# Shaping a minibinder against a DUF4377 protein

The target is a DUF4377 domain-containing protein from Flavobacteriaceae.

Target sequence: MKTIFFMFLSLTALMGKPTIQDSVVEATYNGYVDEMYEFTDADGSTYGFAEIEASAAQKYDLDSTDLVGKLFRVTYKMDTAVDEEDEEYDIYVIVDLKVLE

Starting minibinder: HHHHTQEERRRQEELREIIRELFRELRELLREARAAVAAGEHPKVVFYQLKIIVTMGRLYQAAKQLDDPASVLRPLAALREEAREIRAAARASQ

Predicted starting complex, target first:
């Protein structure tokens, strides 16, 4: 289903590159819940982003409740974090945001 | 030490109710994460693993407020091992 008429695929040229390749999803912001920025796409899939890069955070303050319910184009990457027992786990990090109409 | 006052007994009972709900949530999250691994749904795996870590942290902090923390920390350790197994399975399926 087409939910918007704009789709930024500017990072598609990086497909087939190493594992540090940006991905894009169009999703509605649900808020900062459980130490993550939570979004839901049109198919009902939930995305939890543990971190946000400073450049994206400067464009939109996701700690504000004013953005809850807004549709975004979210550009993100996979990264790793360590727990308190020094074990690695995967996270998603927001690298860019653009509010969509 | 306040563990025998009526107010302290009520606080301990409230903590146990919170802990019971957190364990119920943690078990559900573990089921969902395992299902997401089996289905190859990597964004869901990442989402549920993060919620598992947060929920385990909440259980640990609640347990520290109990008069008998071991009653929570022992079953929590078993679920933490299950979470490790799910993490390993997810990485092997990448």
């Amino acid at each position: 289903m087409k939910t918007i008429f704009f789709m930024f695929l500017s990072l598609t040229a990086l497909m087939g590159k190493p594992t540090i390749q940006d991905s894009v999803v169009e999703a509605t912001y649900n808020g900062y819940v459980d130490e993550m920025y939570e979004f839901t796409d049109a198919d009902g899939s939930t995305y939890g982003f543990a971190e946000i890069e400073a450049s994206a955070a400067q464009k939109y303050d996701l700690d504000s409740t004013d953005l809850v319910g807004k549709l975004f184009r979210v550009t993100y990457k996979m990264d790793t974090a360590v727990d308190e027992e020094d074990e690695e786990y995967d996270i998603y990090v927001i690298v860019d945001l653009k509010v969509l109409e | 030490h306040h563990h025998h006052t009526q107010e302290e007994r009520r606080r301990q009972e409230e903590l146990r109710e919170i802990i019971r709900e957190l364990f119920r949530e943690l078990r559900e999250l573990l089921r969902e994460a395992r299902a997401a691994v089996a289905a190859g749904e990597h964004p869901k795996v990442v989402f549920y693993q993060l919620k598992i870590i947060v929920t385990m942290g909440r259980l640990y902090q609640a347990a520290k407020q109990l008069d008998d923390p071991a009653s929570v920390l022992r079953p929590l350790a078993a679920l933490r091992e299950e979470a490790r197994e799910i993490r390993a399975a997810a990485r092997a399926s990448q």

All structures here are computed rather than measured, so every effect on binding is a prediction.

## Helix 2 and the surface around target Met36

The first design combines P43A+F47L+R84G. In the starting binder, Pro43 rests against target Tyr47 and Tyr92, Phe47 covers target Met36, Glu38 and Thr46, and Arg84 forms salt bridges with target Glu85 and Glu87. Predicted binding is much weaker, and the binder cannot be placed reliably. Lost packing, lost charge pairing and a flexible glycine in a helix could each contribute.

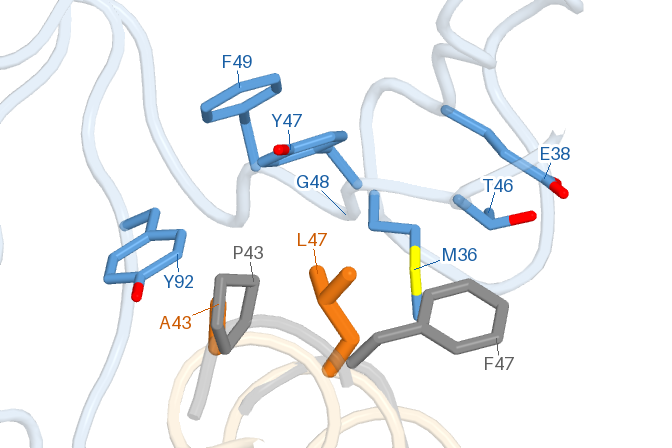
F47L and P43A, overlaid on the earlier pose near target Met36, Tyr47 and Tyr92, with old side chains gray, new ones orange and target residues blue. Throughout, dashed lines are the polar contacts of just the one model drawn; some don't hold up in repeat predictions, and the text doesn't count them.

F47I changes only the ring lying over target Met36, Glu38 and Thr46. This design comes out far behind the start in the prediction, with no dependable bound arrangement. Isoleucine is hydrophobic too, but its branched shape probably substitutes poorly for a flat ring.

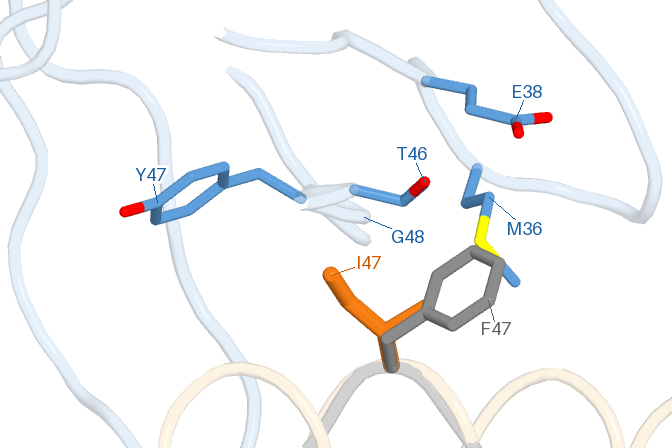
F47I, overlaid on the earlier pose beside target Met36, Glu38 and Thr46.

R58Y replaces an arginine that pairs with target Asp34. The result is a large predicted loss, and the binder's position becomes uncertain. The starting interface may depend on that salt bridge, or it may have trouble accommodating a ring here.

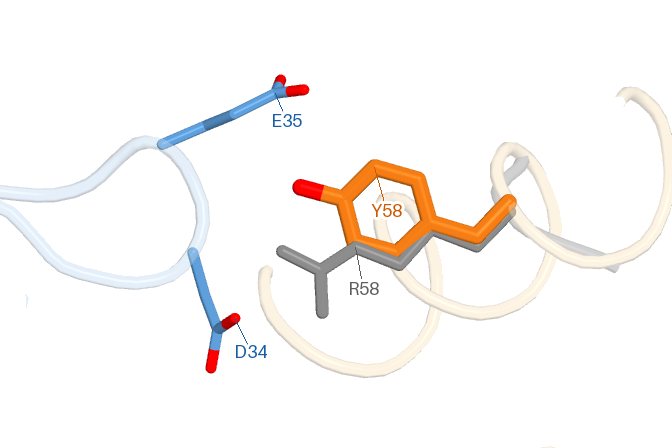
R58Y, overlaid on the earlier pose near target Asp34 and Glu35.

V46I+L50Y+V54R runs along one face of helix 2. Val46 touches target Asp90, Ile91 and Tyr92, Leu50 meets target Met36, Ala50 and Tyr89, and Val54 leans on target Glu35. The combination is predicted to improve binding and replaces the start as the baseline, the design that later ones build on and are compared with.

Ile46 keeps the same neighbors. Tyr50 retains leucine's packing, reaches target Ile91 and hydrogen-bonds to the backbone of target Glu35, whose side chain now pairs with Arg54. Elsewhere, binder Gln49 gains a hydrogen bond to the backbone of target Asp90, while binder Gln61 and Arg80 engage target Glu84 and Asp83, respectively. Fuller packing and complementary charge probably both help, though no single replacement can take the credit.

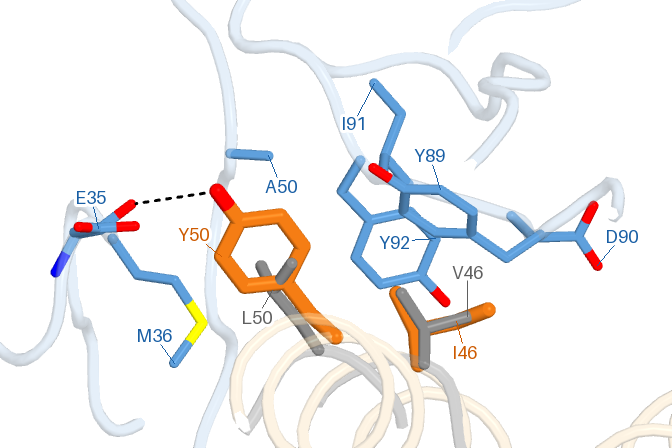
L50Y and V46I among target Glu35, Met36, Tyr89, Ile91 and Tyr92.

F47Y adds a hydroxyl to the ring over target Met36, Glu38 and Thr46. Predicted binding is about the same, so the baseline keeps phenylalanine. Tyrosine still covers target Met36 and Thr46, suggesting that the shared ring does the work.

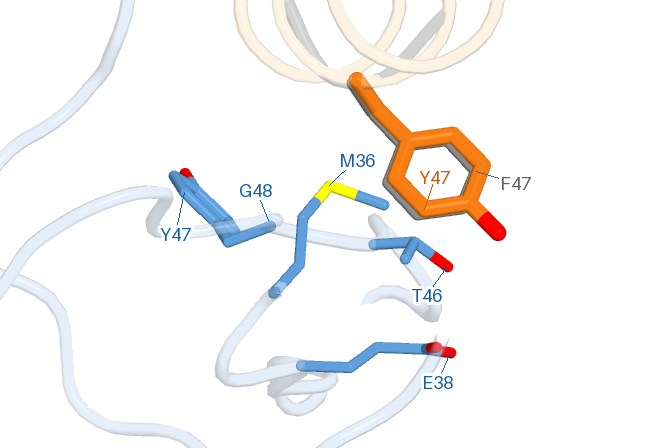
F47Y beside target Met36, Glu38 and Thr46.

R58A trims an arginine that, in this baseline, only grazes target Asp34. The prediction hardly moves, and Arg58 stays. Alanine makes no lasting contact, but there is apparently little to lose. The contrast with R58Y could reflect either the different side chain or the remodeled interface.

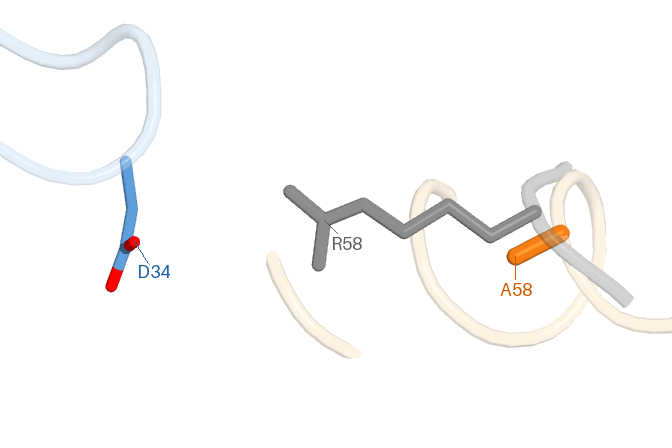
R58A near target Asp34.

## Helices 2 and 3 along the target's acidic stretch

R87L removes a helix 3 arginine that forms salt bridges with target Glu88 and Asp90, hydrogen-bonds to the Glu88 backbone and lies against target Tyr89. The design is a poorer predicted binder. Leucine only brushes the two acids, and binder Gln49 loses its backbone hydrogen bond. A hydrocarbon side chain seems ill suited to such a negative patch.

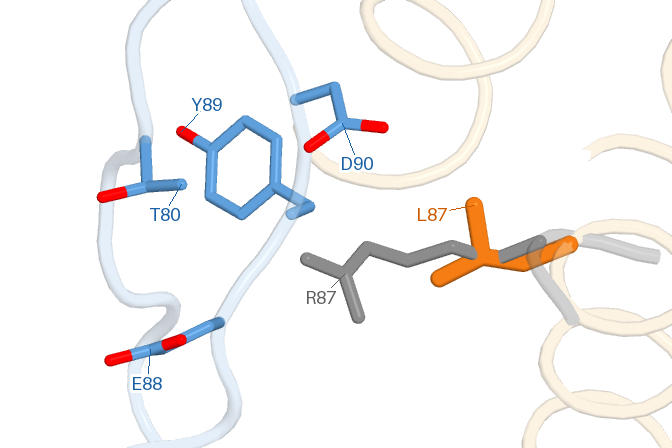
R87L facing target Glu88, Tyr89 and Asp90.

Next comes I46T+R58M+R80K+Q94A. Ile46 sits on target Asp90, Ile91 and Tyr92, and Arg80 pairs with target Asp83 while touching Glu85. Arg58 and Gln94 merely skim target Asp34 and Met78, respectively. Predicted binding is far weaker, with no trustworthy placement to inspect. Reduced hydrophobic packing at position 46 is one possible cause, but the replacements cannot be separated.

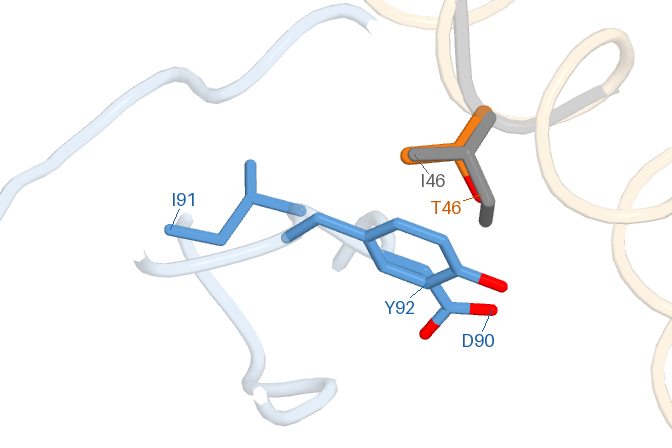
I46T by target Asp90, Ile91 and Tyr92.

F47W+R54H+R91K alters the ring over target Met36, along with the arginines paired with target Glu35 and Asp90. It is predicted to impair binding severely. Trp47 still covers target Met36 and Thr46 and even hydrogen-bonds to Glu38. However, His54 touches target Asp34 and Glu35 without a salt bridge, Lys91 finds no stable partner, and binder Gln49 and Gln61 lose their hydrogen bonds. These polar losses may outweigh anything the larger ring offers.

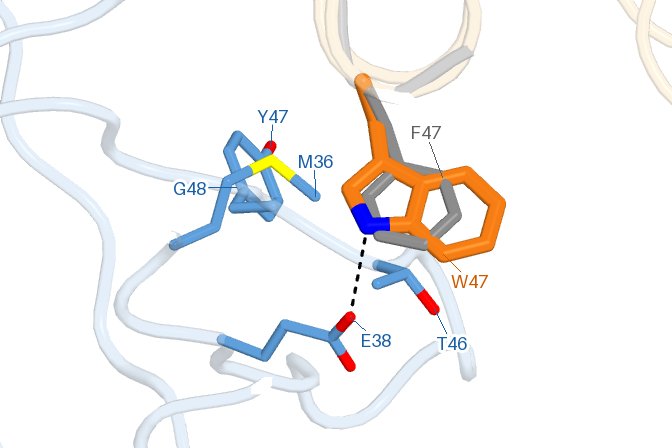
F47W beside target Met36, Glu38 and Thr46.

R91I alone replaces the arginine at position 91, a salt-bridge partner of target Asp90. It comes out level in the prediction and is not adopted. Isoleucine has no regular contact with the target, and binder Tyr50 and Arg87 lose hydrogen bonds to the target backbone. The Arg91 bridge therefore looks dispensable, making it an unlikely sole cause of the previous loss.

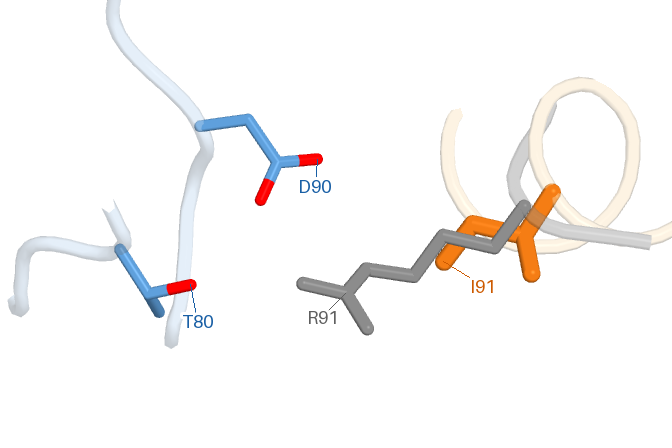
R91I near target Thr80 and Asp90.

## Binder position 47 and the chain ends

F47A reduces the ring on target Met36, Glu38 and Thr46 to a methyl group. This is a predicted loss. Alanine scarcely reaches target Met36 and Gly48, and binder Gln49 and Tyr50 lose their hydrogen bonds to the target backbone. The ring may help seat the neighboring turn of the helix as well as cover its own patch.

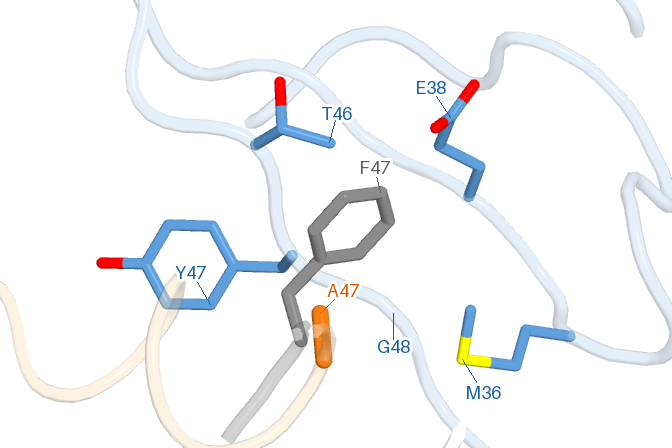
F47A near target Met36, Thr46 and Gly48.

H2Q changes a helix 1 histidine that has no consistent contact with the target. Predicted binding is essentially unchanged, and His2 remains. Glutamine is likewise uninvolved, and a new hydrogen bond from binder Tyr60 to target Glu85 brings no evident benefit.

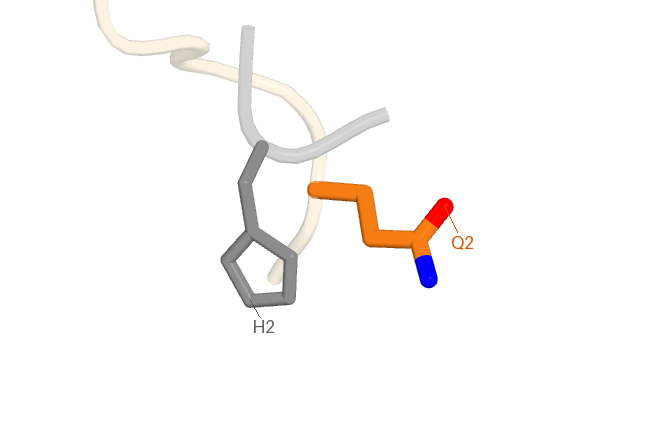
H2Q, with the old binder overlaid on the new pose and no target residue near enough to draw.

In T5N+K44L+F47Y+Q94L, the only well-engaged residue replaced is Phe47, on target Met36, Glu38 and Thr46. Thr5 has no regular partner, while Lys44 and Gln94 just brush target Thr46 and Met78, respectively. The design comes out ahead in the prediction and becomes the baseline.

The new tyrosine covers target Met36 and Thr46, Asn5 stays uninvolved, and both leucines make only glancing contact. Binder Gln49 and Arg87 settle against target Asp90, and binder Tyr60 against target Glu85. Since F47Y alone is neutral, the other replacements or the combination presumably matter, but the contacts offer no clear explanation.

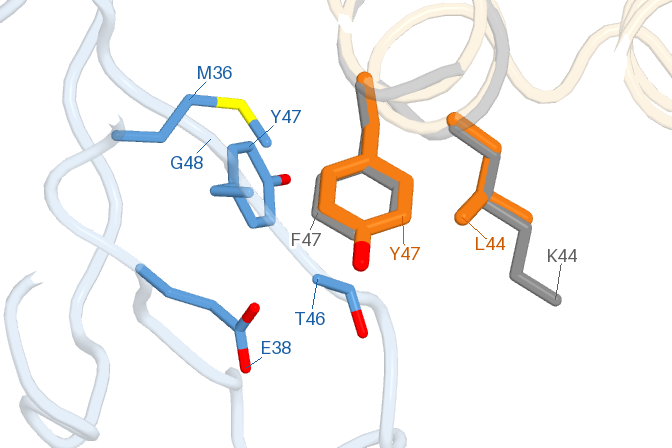
F47Y and K44L around target Met36, Glu38 and Thr46.

## Helix 2 across the target's strands and loops

I46M+Q49N+Q61M+R84K involves Ile46, on target Asp90 through Tyr92, and Gln49, which touches target Tyr89 and hydrogen-bonds to the Asp90 backbone. Gln61 hydrogen-bonds to target Glu84, and Arg84 pairs with target Glu87. The prediction is roughly a tie, so the baseline stands. Met46 extends to target Met78, Lys84 preserves the salt bridge and binder Arg58 picks up target Glu35, whereas Asn49 and Met61 disengage. The gains and losses may cancel.

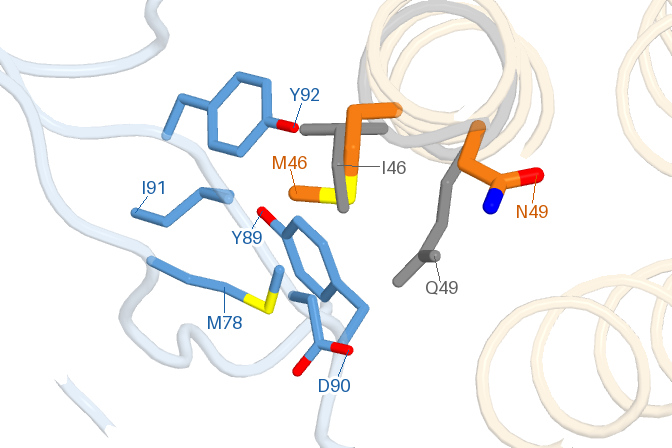
I46M and Q49N by target Met78, Tyr89, Asp90 and Tyr92.

Y47T puts a small polar residue in place of the binder's ring over target Met36 and Thr46. It is a much poorer predicted binder. Threonine touches target Met36 and hydrogen-bonds to the Gly48 backbone, but contact with target Thr46 disappears, and binder Gln49 lets go of target Tyr89 and Asp90. As with isoleucine, a side chain that branches next to the backbone appears to be a poor stand-in for a ring.

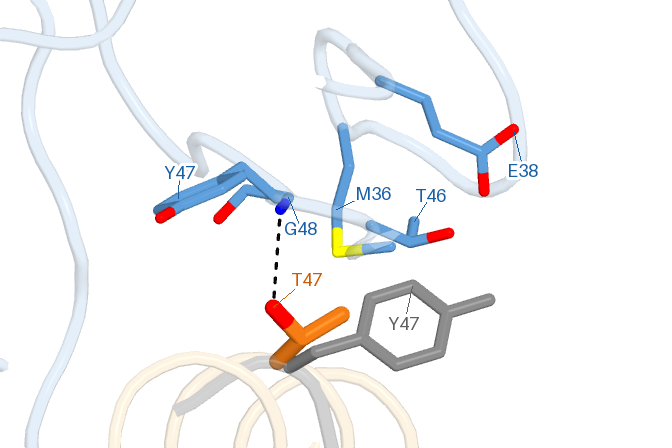
Y47T beside target Met36, Thr46 and Gly48.

I46M+K51M+Q61R+R87N revisits Ile46, on target Asp90 through Tyr92, and Gln61, bonded to target Glu84. It also replaces Lys51, which pairs with target Asp34 and touches Met36, and Arg87, which bridges target Glu88 and Asp90. A large predicted loss follows. Met46 again reaches target Met78 and Arg61 pairs with target Glu84, but Met51 keeps only its packing and Asn87 hardly meets target Asp90. The missing salt bridges are a likely cause, consistent with R87L.

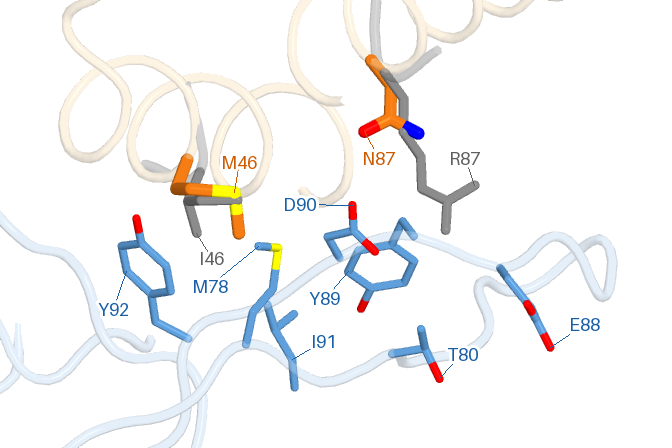
I46M and R87N near target Met78, Glu88, Asp90 and Tyr92.

I53Y replaces an isoleucine resting on target Glu87 and Tyr89. Predicted binding is stronger, and the replacement is kept. Tyr53 holds both neighbors, extends to target Asp83 and hydrogen-bonds to target Glu87, although binder Arg87 gives up its bridge to target Glu88. Tyrosine probably suits this mixed aromatic and acidic surface because it supplies both a broad ring and a hydrogen-bond donor.

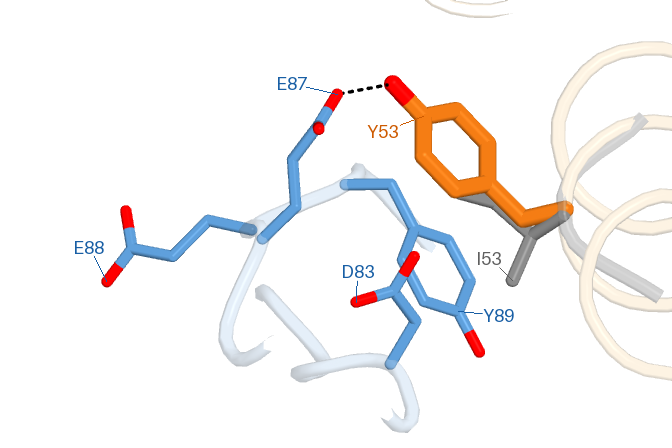
I53Y among target Asp83, Glu87 and Tyr89.

## What this target wants from a binder

The I53Y design is the best overall and a far better predicted binder than the start. It carries T5N+K44L+V46I+F47Y+L50Y+I53Y+V54R+Q94L.

Final sequence: HHHHNQEERRRQEELREIIRELFRELRELLREARAAVAAGEHPLVIYYQYKIYRTMGRLYQAAKQLDDPASVLRPLAALREEAREIRAAARASL

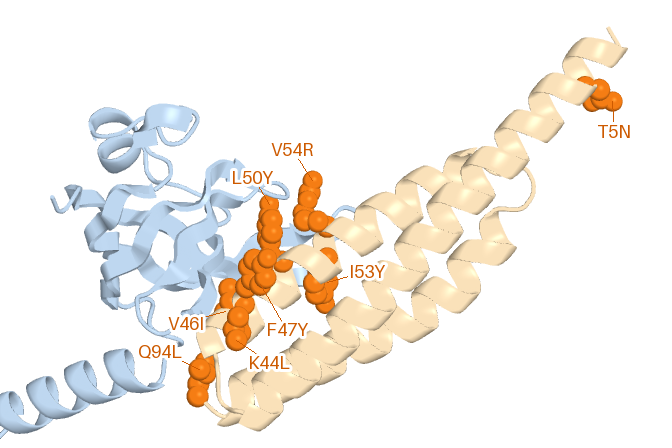
The final complex, with the target pale blue, the binder pale orange and side chains that differ from the start shown as orange spheres.

The predictions favor an aromatic face on helix 2. Binder position 47 suits phenylalanine or tyrosine over target Met36 and Thr46, and position 53 suits tyrosine against target Glu87 and Tyr89. A hydrophobic residue at 46 and a tyrosine at 50 complete the core, though Ile46 and Tyr50 show their benefit only as a group with Arg54.

Around that core, the predictions favor positive charge facing the target's acids: binder Lys51 at target Asp34, Arg54 at target Glu35, Arg80 and Arg84 around target Glu87, and Arg87 at target Asp90. Of these, only Arg87 is supported by a single replacement. Binder Arg91 looks optional, as does Arg58 once helix 2 is remodeled.

The changes to avoid are small or branched aliphatic side chains and threonine at binder position 47, uncharged residues at 87 and, at least in the starting design, tyrosine at 58. One new hydrogen bond or salt bridge should not be expected to rescue a design that gives up its central packing or its established charge pairs.